The binder covers a largely hydrophobic patch of a DUF1499 domain-containing protein from Chlorobiaceae, where loops rich in aromatic and aliphatic side chains lie alongside stretches of helix. The binder is an antibody Fv with a heavy chain (HC) and a light chain (LC).

Target sequence: MDMLNDLFSGVTAMMRGLWPQLQEKPCLINGKLRFCPGSPNCVSSESGSPGEKVDPLEFTGSSADAWLRLKGLIVESGGVIEDEQPEFLWSTFTVPVFGFVDDVEFRLDRAANLIHVRSASRLGFSDLGVNRSRVDQLREAFGKVRKN

Starting design: VH: EVQLQESGPSLVKPSQTLSLTCSVTGDSVSSNIWSWIRKFPGNKLEYMGYIMPNGATKYHPSLKSRISITRDTSKNQYYLQLNSVTTEDTATYYCASGFLPVWGAGTTVTVSS VL: DIVLTQSPATLSVTPGDSVSLSCRASQSVNNYLHWYQQKSHESPRLLIKYAKTLHSGIPSRFSGSGSGTDFTLSINSVETEDFGMYFCQQSNTAPITFGGGTKLEIK

This is the structural model for those sequences.
């Protein structure tokens, strides 16, 4: 077994290598997150399709503080930040046991006080709602009132 | 939309090999995760193992020396083979699709002399 | 192996009651905790996935809560069709394991 891949979840890290790998680094297209491709394993706050639509993350106050809070939340939720730009963030989440990787991308919209999100599996079959569940739970945690 | 049907013997003698077939409609056996799960008398469930789209398999550690999961894409079927069975392998066996599985109807297998 | 302990083992209620079923994991399973219903002579049916997400087609009287080690399945206003076995399952750590079940029965 590969001990580095086993450090966090054991079998799950080893299983990541059995799934398709990303060919190109995610990026913004015309300043926005990529649309979902119509497969049953993608959700986006910037998609027009009802089956793929999720709500963005909302914030008040400083966009810099909101962006920093998001990065902390991603890590606390088991995500890995792969690339970060001032207004774009690419993270990955590995589904335990089975080892397939979901790409979770964020776009900061300073003018609207929103953080747009896209969560998608690299596989061509249904994610059984994992991407929607992830986004919904991140949004809930992101919106909690701070008590300090 | 995915339908799963188990078939095979309902009675197997100790020390023999249990062989079950899962017939799949509504999806391809090469395009998803396919698993076998069994329920013992007394309602205990065991996730036996699965086969992935690339053909790789993962098995429950307690079964690793006796279990084989294989598939035939031309028949759209996948199979369980469990060697050297004992009465403790008496259970209802389910085939299942996906990582949060949709379960087949199940087939009860008794291991008895 | 992660042990999932469900309590109570049996829960007797009258239709219309609201109930909560507990599942406790021996170590953190994050949000990779799922709930199934199994009625007599039927296959298990997925109810709740990822601790809190209602599976498609499941009535809204079912809900899930919790994270980490302590999880709850709630049924608001139990209906006669809800009686049967309920299992939790974790998919955070191999091997995948199930709880011992809670039987929901008519009082």
């Amino acid at each position: 077994m590969d001990m580095l891949n086993d450090l966090f979840s054991g079998v799950t890290a080893m299983m990541r290598g059995l799934w398709p790998q990303l060919q190109e680094k995610p990026c913004l297209i015309n300043g926005k997150l990529r649309f979902c491709p119509g497969s049953p394993n993608c959700v986006s706050s910037e998609s027009g399709s009802p089956g793929e639509k999720v709500d963005p993350l909302e914030f008040t106050g400083s966009s810099a503080d909101a962006w920093l809070r998001l990065k902390g939340l991603i890590v606390e939720s088991g995500g890995v930040i792969e690339d970060e730009q001032p207004e774009f963030l690419w993270s990955t989440f590995t589904v335990p046991v089975f080892g397939f990787v979901d790409d979770v991308e964020f776009r900061l919209d300073r003018a609207a006080n929103l953080i747009h999100v896209r969560s998608a599996s690299r596989l061509g079959f249904s994610d059984l709602g994992v991407n929607r569940s992830r986004v919904d739970q991140l949004r809930e945690a992101f919106g909690k009132v701070r008590k300090n | 939309e995915v339908q799963l049907q188990e078939s095979g013997p309902s009675l197997v003698k100790p020390s023999q090999t249990l062989s079950l077939t899962c017939s799949v409609t509504g999806d391809s056996v090469s395009s998803n995760i396919w698993s076998w799960i069994r329920k013992f008398p007394g309602n205990k469930l065991e996730y036996m193992g699965y086969i992935m789209p690339n053909g790789a398999t993962k098995y429950h550690p307690s079964l690793k020396s006796r279990i084989s999961i294989t598939r035939d894409t031309s028949k759209n079927q996948y199979y369980l083979q469990l060697n050297s069975v004992t009465t403790e392998d008496t259970a209802t066996y389910y085939c299942a699709s996906g990582f949060l599985p949709v379960w087949g109807a199940g087939t009860t297998v008794t291991v008895s002399s | 192996d992660i042990v999932l302990t469900q309590s109570p083992a049996t829960l007797s209620v009258t239709p219309g009651d609201s109930v909560s079923l507990s599942c406790r994991a021996s170590q953190s399973v994050n949000n990779y905790l799922h709930w199934y219903q199994q009625k007599s002579h039927e296959s298990p049916r997925l109810l709740i996935k990822y601790a809190k997400t209602l599976h498609s087609g499941i009535p809204s009287r079912f809900s899930g809560s919790g994270s980490g080690t302590d999880f709850t399945l709630s049924i608001n206003s139990v209906e006669t069709e809800d009686f049967g076995m309920y299992f939790c399952q974790q998919s955070n750590t191999a091997p995948i394991t199930f709880g011992g079940g809670t039987k929901l029965e008519i009082k």

Numbering runs sequentially along each chain, and residues without an HC or LC prefix belong to the target. Every structure and binding outcome here is a computed prediction, with no experimental measurement behind it. Each variant is built on and compared with the baseline, the best design up to that point.

Would LC A94D, replacing a CDR-L3 alanine that grazes target V97, disrupt binding? No, predicted binding looks undisturbed. The aspartate brushes V11 and V97, while HC N54 loses its hydrogen bond to the L18 backbone. The position seems peripheral enough to accept a short acidic side chain.

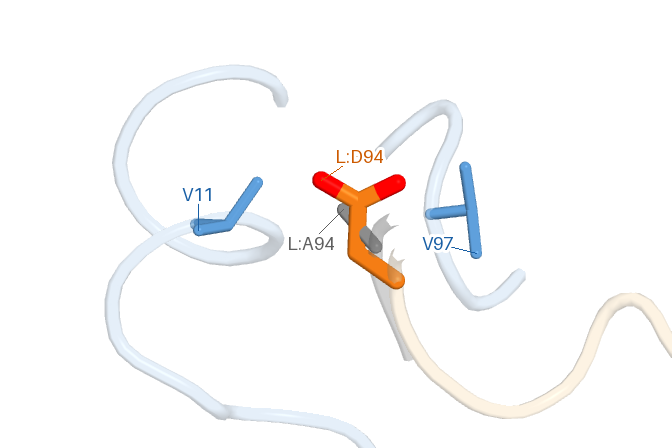
LC A94D is shown near target V11 and V97, with the old side chain gray, the new one orange and target residues blue. Each close-up shows one of several predicted models, with close polar atoms joined by dashes; a bond that most other predictions lack is treated as absent in the text.

HC A56, in CDR-H2, lies just within reach of target L18. Is the HC A56I variant predicted to bind less well than the baseline? No, comparable binding is expected. The isoleucine makes no lasting contact with the target, so its extra hydrophobic surface probably goes unused.

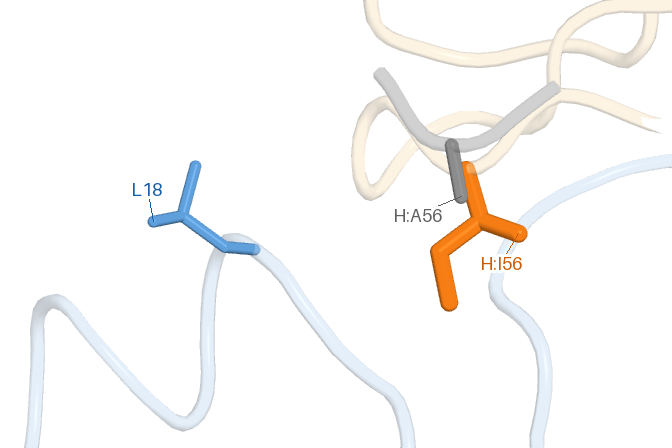
HC A56I is shown with target L18.

LC Y50, in CDR-L2, rests against target V130 and S133 and has a backbone hydrogen bond with Q137. In the model, does LC Y50K tighten or loosen the complex? Neither; the modelled complex holds about as well. Yet the lysine gives up those contacts and sits near the like-charged R134. HC F99 also loses D127 and L128, and LC N31 its hydrogen bond to Q137. The contacts do not explain why this costs so little.

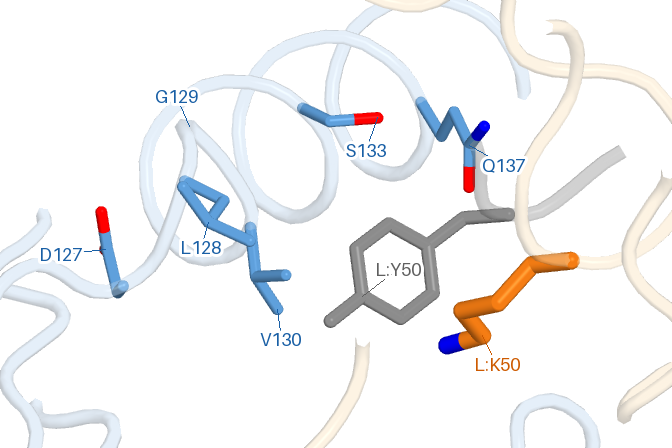
LC Y50K is shown beside target D127 through V130, S133 and Q137.

What is the expected affinity change for HC Y50W/P53K, which alters CDR-H2 residues lying against target F98 and W19, respectively? None to speak of. The tryptophan covers V97 as well as F98, whereas the lysine leaves W19 and only skims G124 and F125. HC F99 loses L128. Gains and losses may cancel, but the two mutations cannot be judged separately.

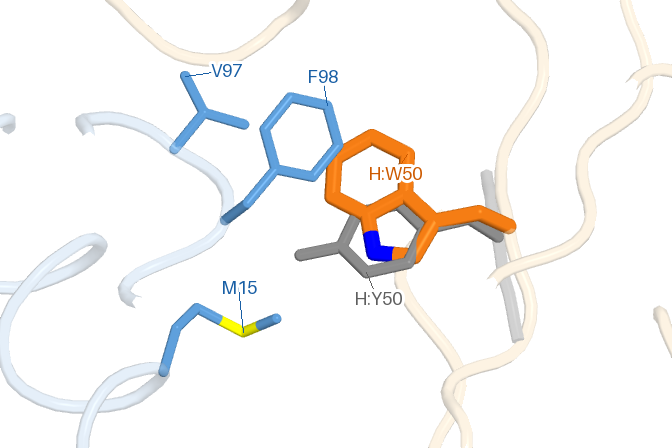
HC Y50W is shown with target M15, V97 and F98.

LC Y32, in CDR-L1, leans on target P96, and framework residue LC K49 both packs against L128 and hydrogen-bonds to its backbone. Is LC Y32F/K49R a better, worse or equivalent binder? Equivalent, by prediction. Phenylalanine keeps the P96 contact, and arginine keeps the hydrogen bond, though not the packing. These conservative swaps appear to preserve most of the useful chemistry.

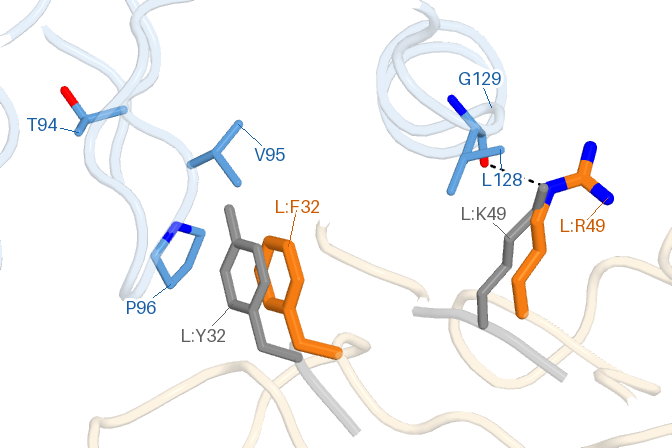
LC Y32F/K49R is shown with target T94, V95, P96, L128 and G129.

Would HC S31F, at a CDR-H1 serine in faint contact with target F125, disrupt binding? No, binding appears unaffected in the model. The new ring makes equally faint contact. An aromatic side chain needs a surface to lie against, and this one apparently finds little.

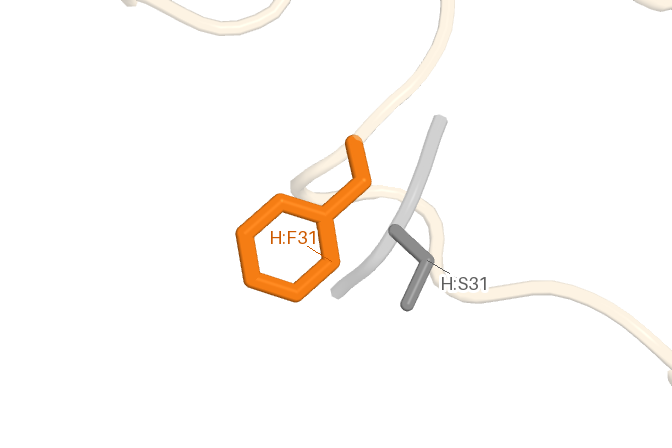
HC S31F is shown alone, with no target residue close enough to draw.

Would LC A94R, at the alanine that grazes target V97, be expected to bind less well than the baseline? Yes, much weaker binding is predicted. The model finds no reliable placement for the binder, so there are no new contacts to read. Since aspartate is tolerated here, arginine's length or positive charge may be at fault, but that is conjecture.

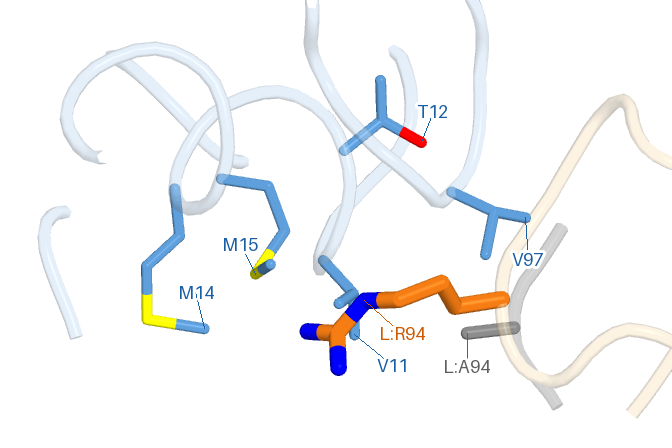
LC A94R is laid onto the baseline's pose, near target V11, T12, M14, M15 and V97.

HC I33, in CDR-H1, packs against target W19 and F98. Does HC I33V tighten or loosen the modelled complex? Neither, to any appreciable degree. The valine keeps F98 and trades W19 for F100. HC Y50 picks up V97, while HC M52 loses L18 and HC F99 loses L128. This aromatic cluster seems to accommodate either branched hydrophobic residue.

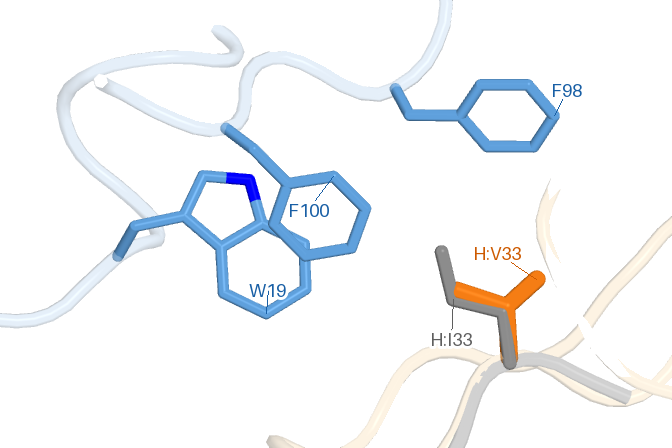
HC I33V is shown among target W19, F98 and F100.

What is the expected affinity change for LC Y50M, replacing the tyrosine that meets target V130, S133 and Q137? An increase. Methionine retains the packing on V130 and S133 and the backbone hydrogen bond with Q137, and HC F99 shifts from L128 to V130. A flexible, uncharged side chain may fit this helix better than a rigid ring or a charged lysine. This variant becomes the baseline.

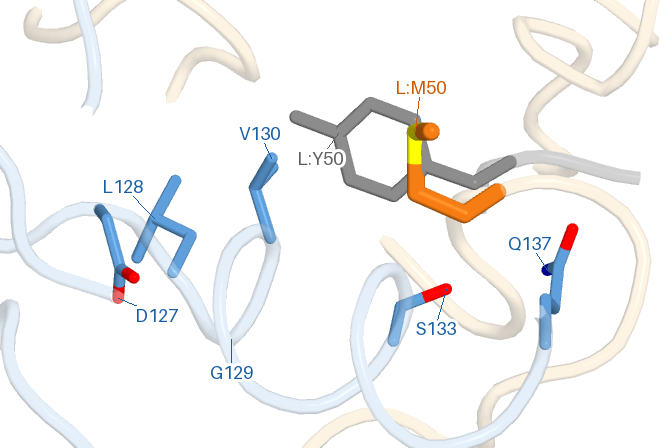
LC Y50M is shown beside target D127 through V130, S133 and Q137.

HC P101, in CDR-H3, has no consistent contact with the target. Is HC P101E a better, worse or equivalent binder? A far better one, by prediction. The glutamate hydrogen-bonds to S126 and packs against L128. HC F99 moves from V130 onto S126 and L128, and LC N30 gains a hydrogen bond to Q137, while LC K49 and LC M50 lose theirs to L128 and Q137. The new polar anchor probably helps, and removing proline may also let the loop settle. The mutation joins LC Y50M in the baseline.

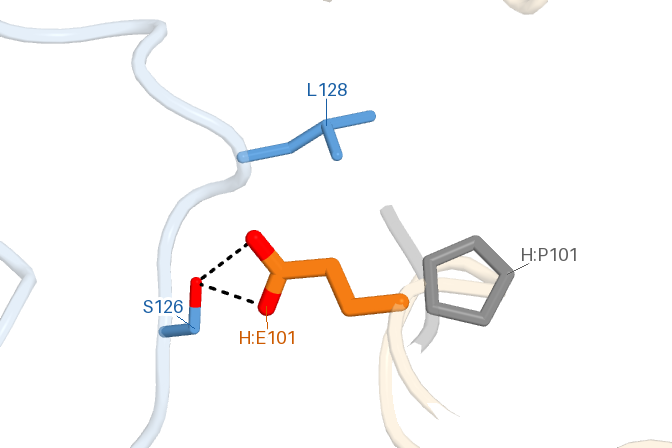
HC P101E is shown with target S126 and L128.

HC Y59, in CDR-H2, stays clear of the target, while LC M50 now covers target G129, V130 and S133. Would HC Y59F with LC M50A disrupt binding? Yes, predicted binding is severely disrupted. HC F59 likewise stays clear, and the alanine reaches only G129. LC N30 loses its hydrogen bond to Q137, though LC N31 packs there. Shortening LC 50 is the likelier cause, since tyrosine, lysine and methionine are all much larger, but neither mutation is tested alone.

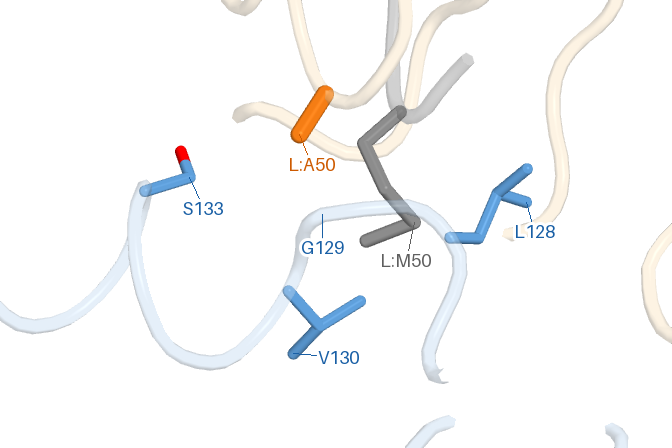
LC M50A is shown with target L128, G129, V130 and S133.

Is HC K58S, at a CDR-H2 lysine that now only brushes target V11, predicted to bind less well than the baseline? No, similar binding is expected. The serine rests against M15, suggesting that this spot needs neither a long side chain nor a positive charge.

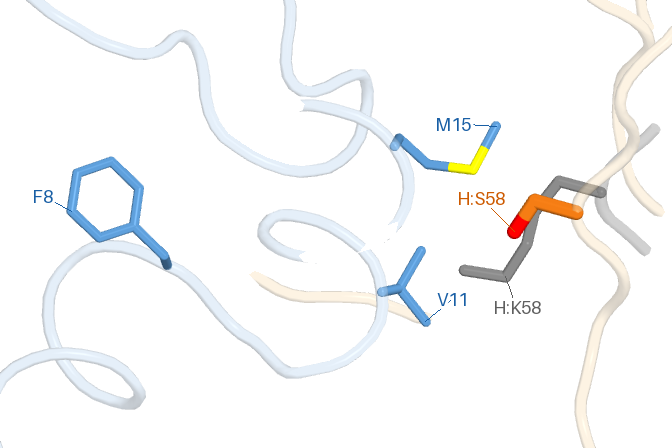
HC K58S is shown with target F8, V11 and M15.

HC N54, in CDR-H2, hydrogen-bonds to the backbone of target L18, and HC F99, in CDR-H3, spans F98, F100 and F125 through L128. Does HC N54L/F99V tighten or loosen the modelled complex? It tightens it. Leucine exchanges the hydrogen bond for packing on W19 and P20, and valine keeps just F98 and L128. HC I33 gains F100 and HC A56 gains L18, while HC E101 stops packing on L128. Leucine plausibly suits the nonpolar tryptophan and proline rings, although the credit cannot be divided. Both mutations enter the baseline.

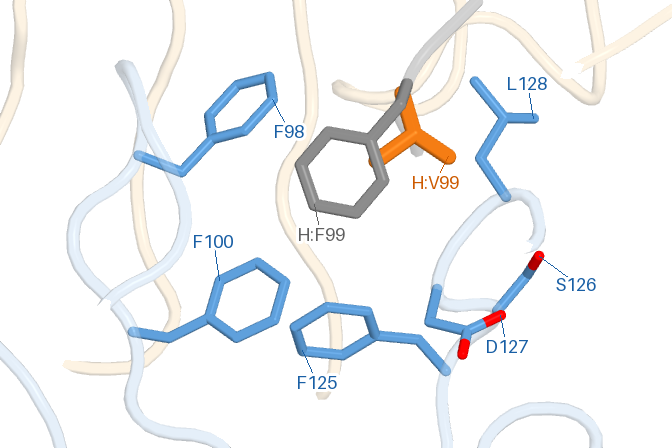
HC F99V is shown with target F98, F100 and F125 through L128.

What is the expected affinity change for HC K58S/V99M, given that the lysine now lies against target M15 and the valine against F98 and L128? Essentially none. The serine falls out of contact. Methionine keeps valine's partners and adds F100 and D127, and HC E101 regains L128. Wider reach at HC 99 may add little, or it may be offset by the loss at HC 58.

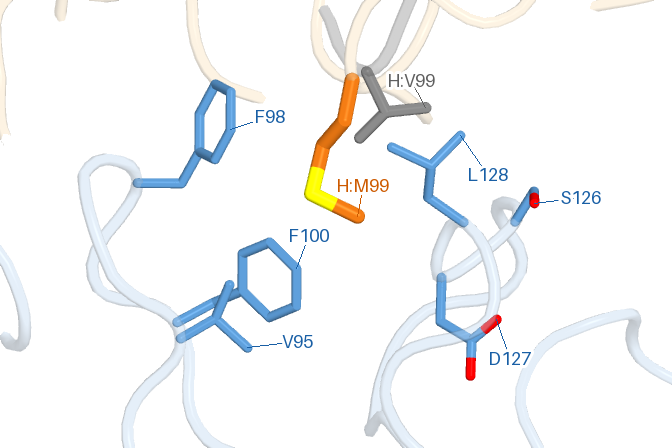
HC V99M is shown with target V95, F98, F100 and S126 through L128.

Is HC V99G, which removes the side chain touching target F98 and L128, a better, worse or equivalent binder? A worse one, by prediction. Glycine loses F98 and hardly reaches L128, and a new hydrogen bond from LC N31 to Q137 does not compensate. Phenylalanine, valine and methionine all supply hydrophobic bulk here, whereas glycine probably leaves a gap and a floppier loop.

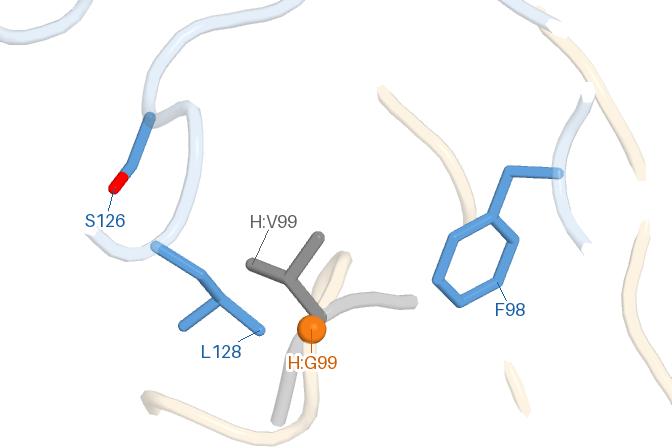
HC V99G is shown with target F98, S126 and L128.

Would LC N92V, at a CDR-L3 asparagine that skims target P96 and V97, disrupt binding? No, computed binding is about the same. The valine skims those residues and F8, apparently too lightly for its hydrophobicity to matter.

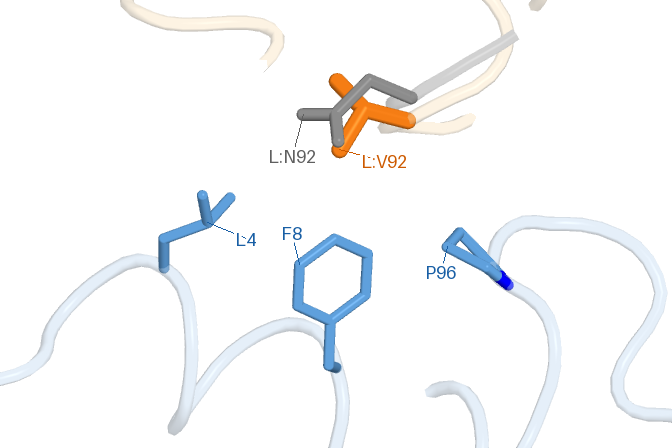
LC N92V is shown with target L4, F8 and P96.

The best design overall carries LC Y50M and HC N54L/F99V/P101E. It has a confidently modelled interface and is predicted to bind far better than the starting design.

Final design: VH: EVQLQESGPSLVKPSQTLSLTCSVTGDSVSSNIWSWIRKFPGNKLEYMGYIMPLGATKYHPSLKSRISITRDTSKNQYYLQLNSVTTEDTATYYCASGVLEVWGAGTTVTVSS VL: DIVLTQSPATLSVTPGDSVSLSCRASQSVNNYLHWYQQKSHESPRLLIKMAKTLHSGIPSRFSGSGSGTDFTLSINSVETEDFGMYFCQQSNTAPITFGGGTKLEIK

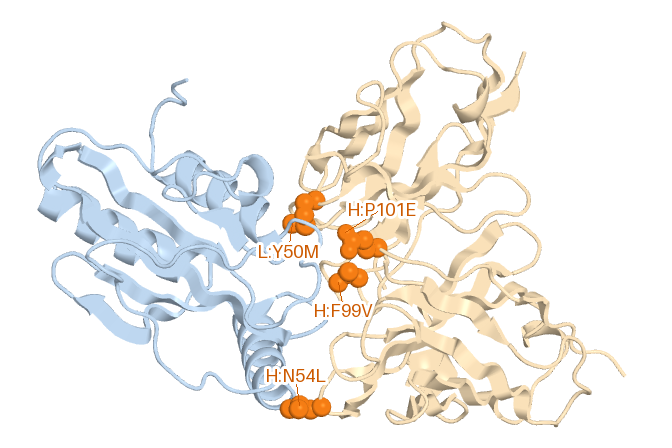
The final complex is shown with the target pale blue, the binder pale orange and the mutated side chains as orange spheres.

What does this target want from a binder? The predictions favor hydrophobic coverage of its exposed rings. HC I33, HC M52, HC P53 and HC L54 gather around target W19, while HC I33, HC Y50, HC V99 and LC I96 meet F98, and an aromatic residue at LC 32 covers P96. HC 99 calls for a hydrophobic side chain, with valine large enough. At the neighboring loop and helix, the predictions favor glutamate at HC 101 to hydrogen-bond with S126, and methionine at LC 50 to lie along G129, V130 and S133.

They argue against glycine at HC 99, arginine at LC 94 and, less certainly, alanine at LC 50. Adding hydrophobic side chains at the fringe, at HC 31, HC 56 or LC 92, brings no predicted gain.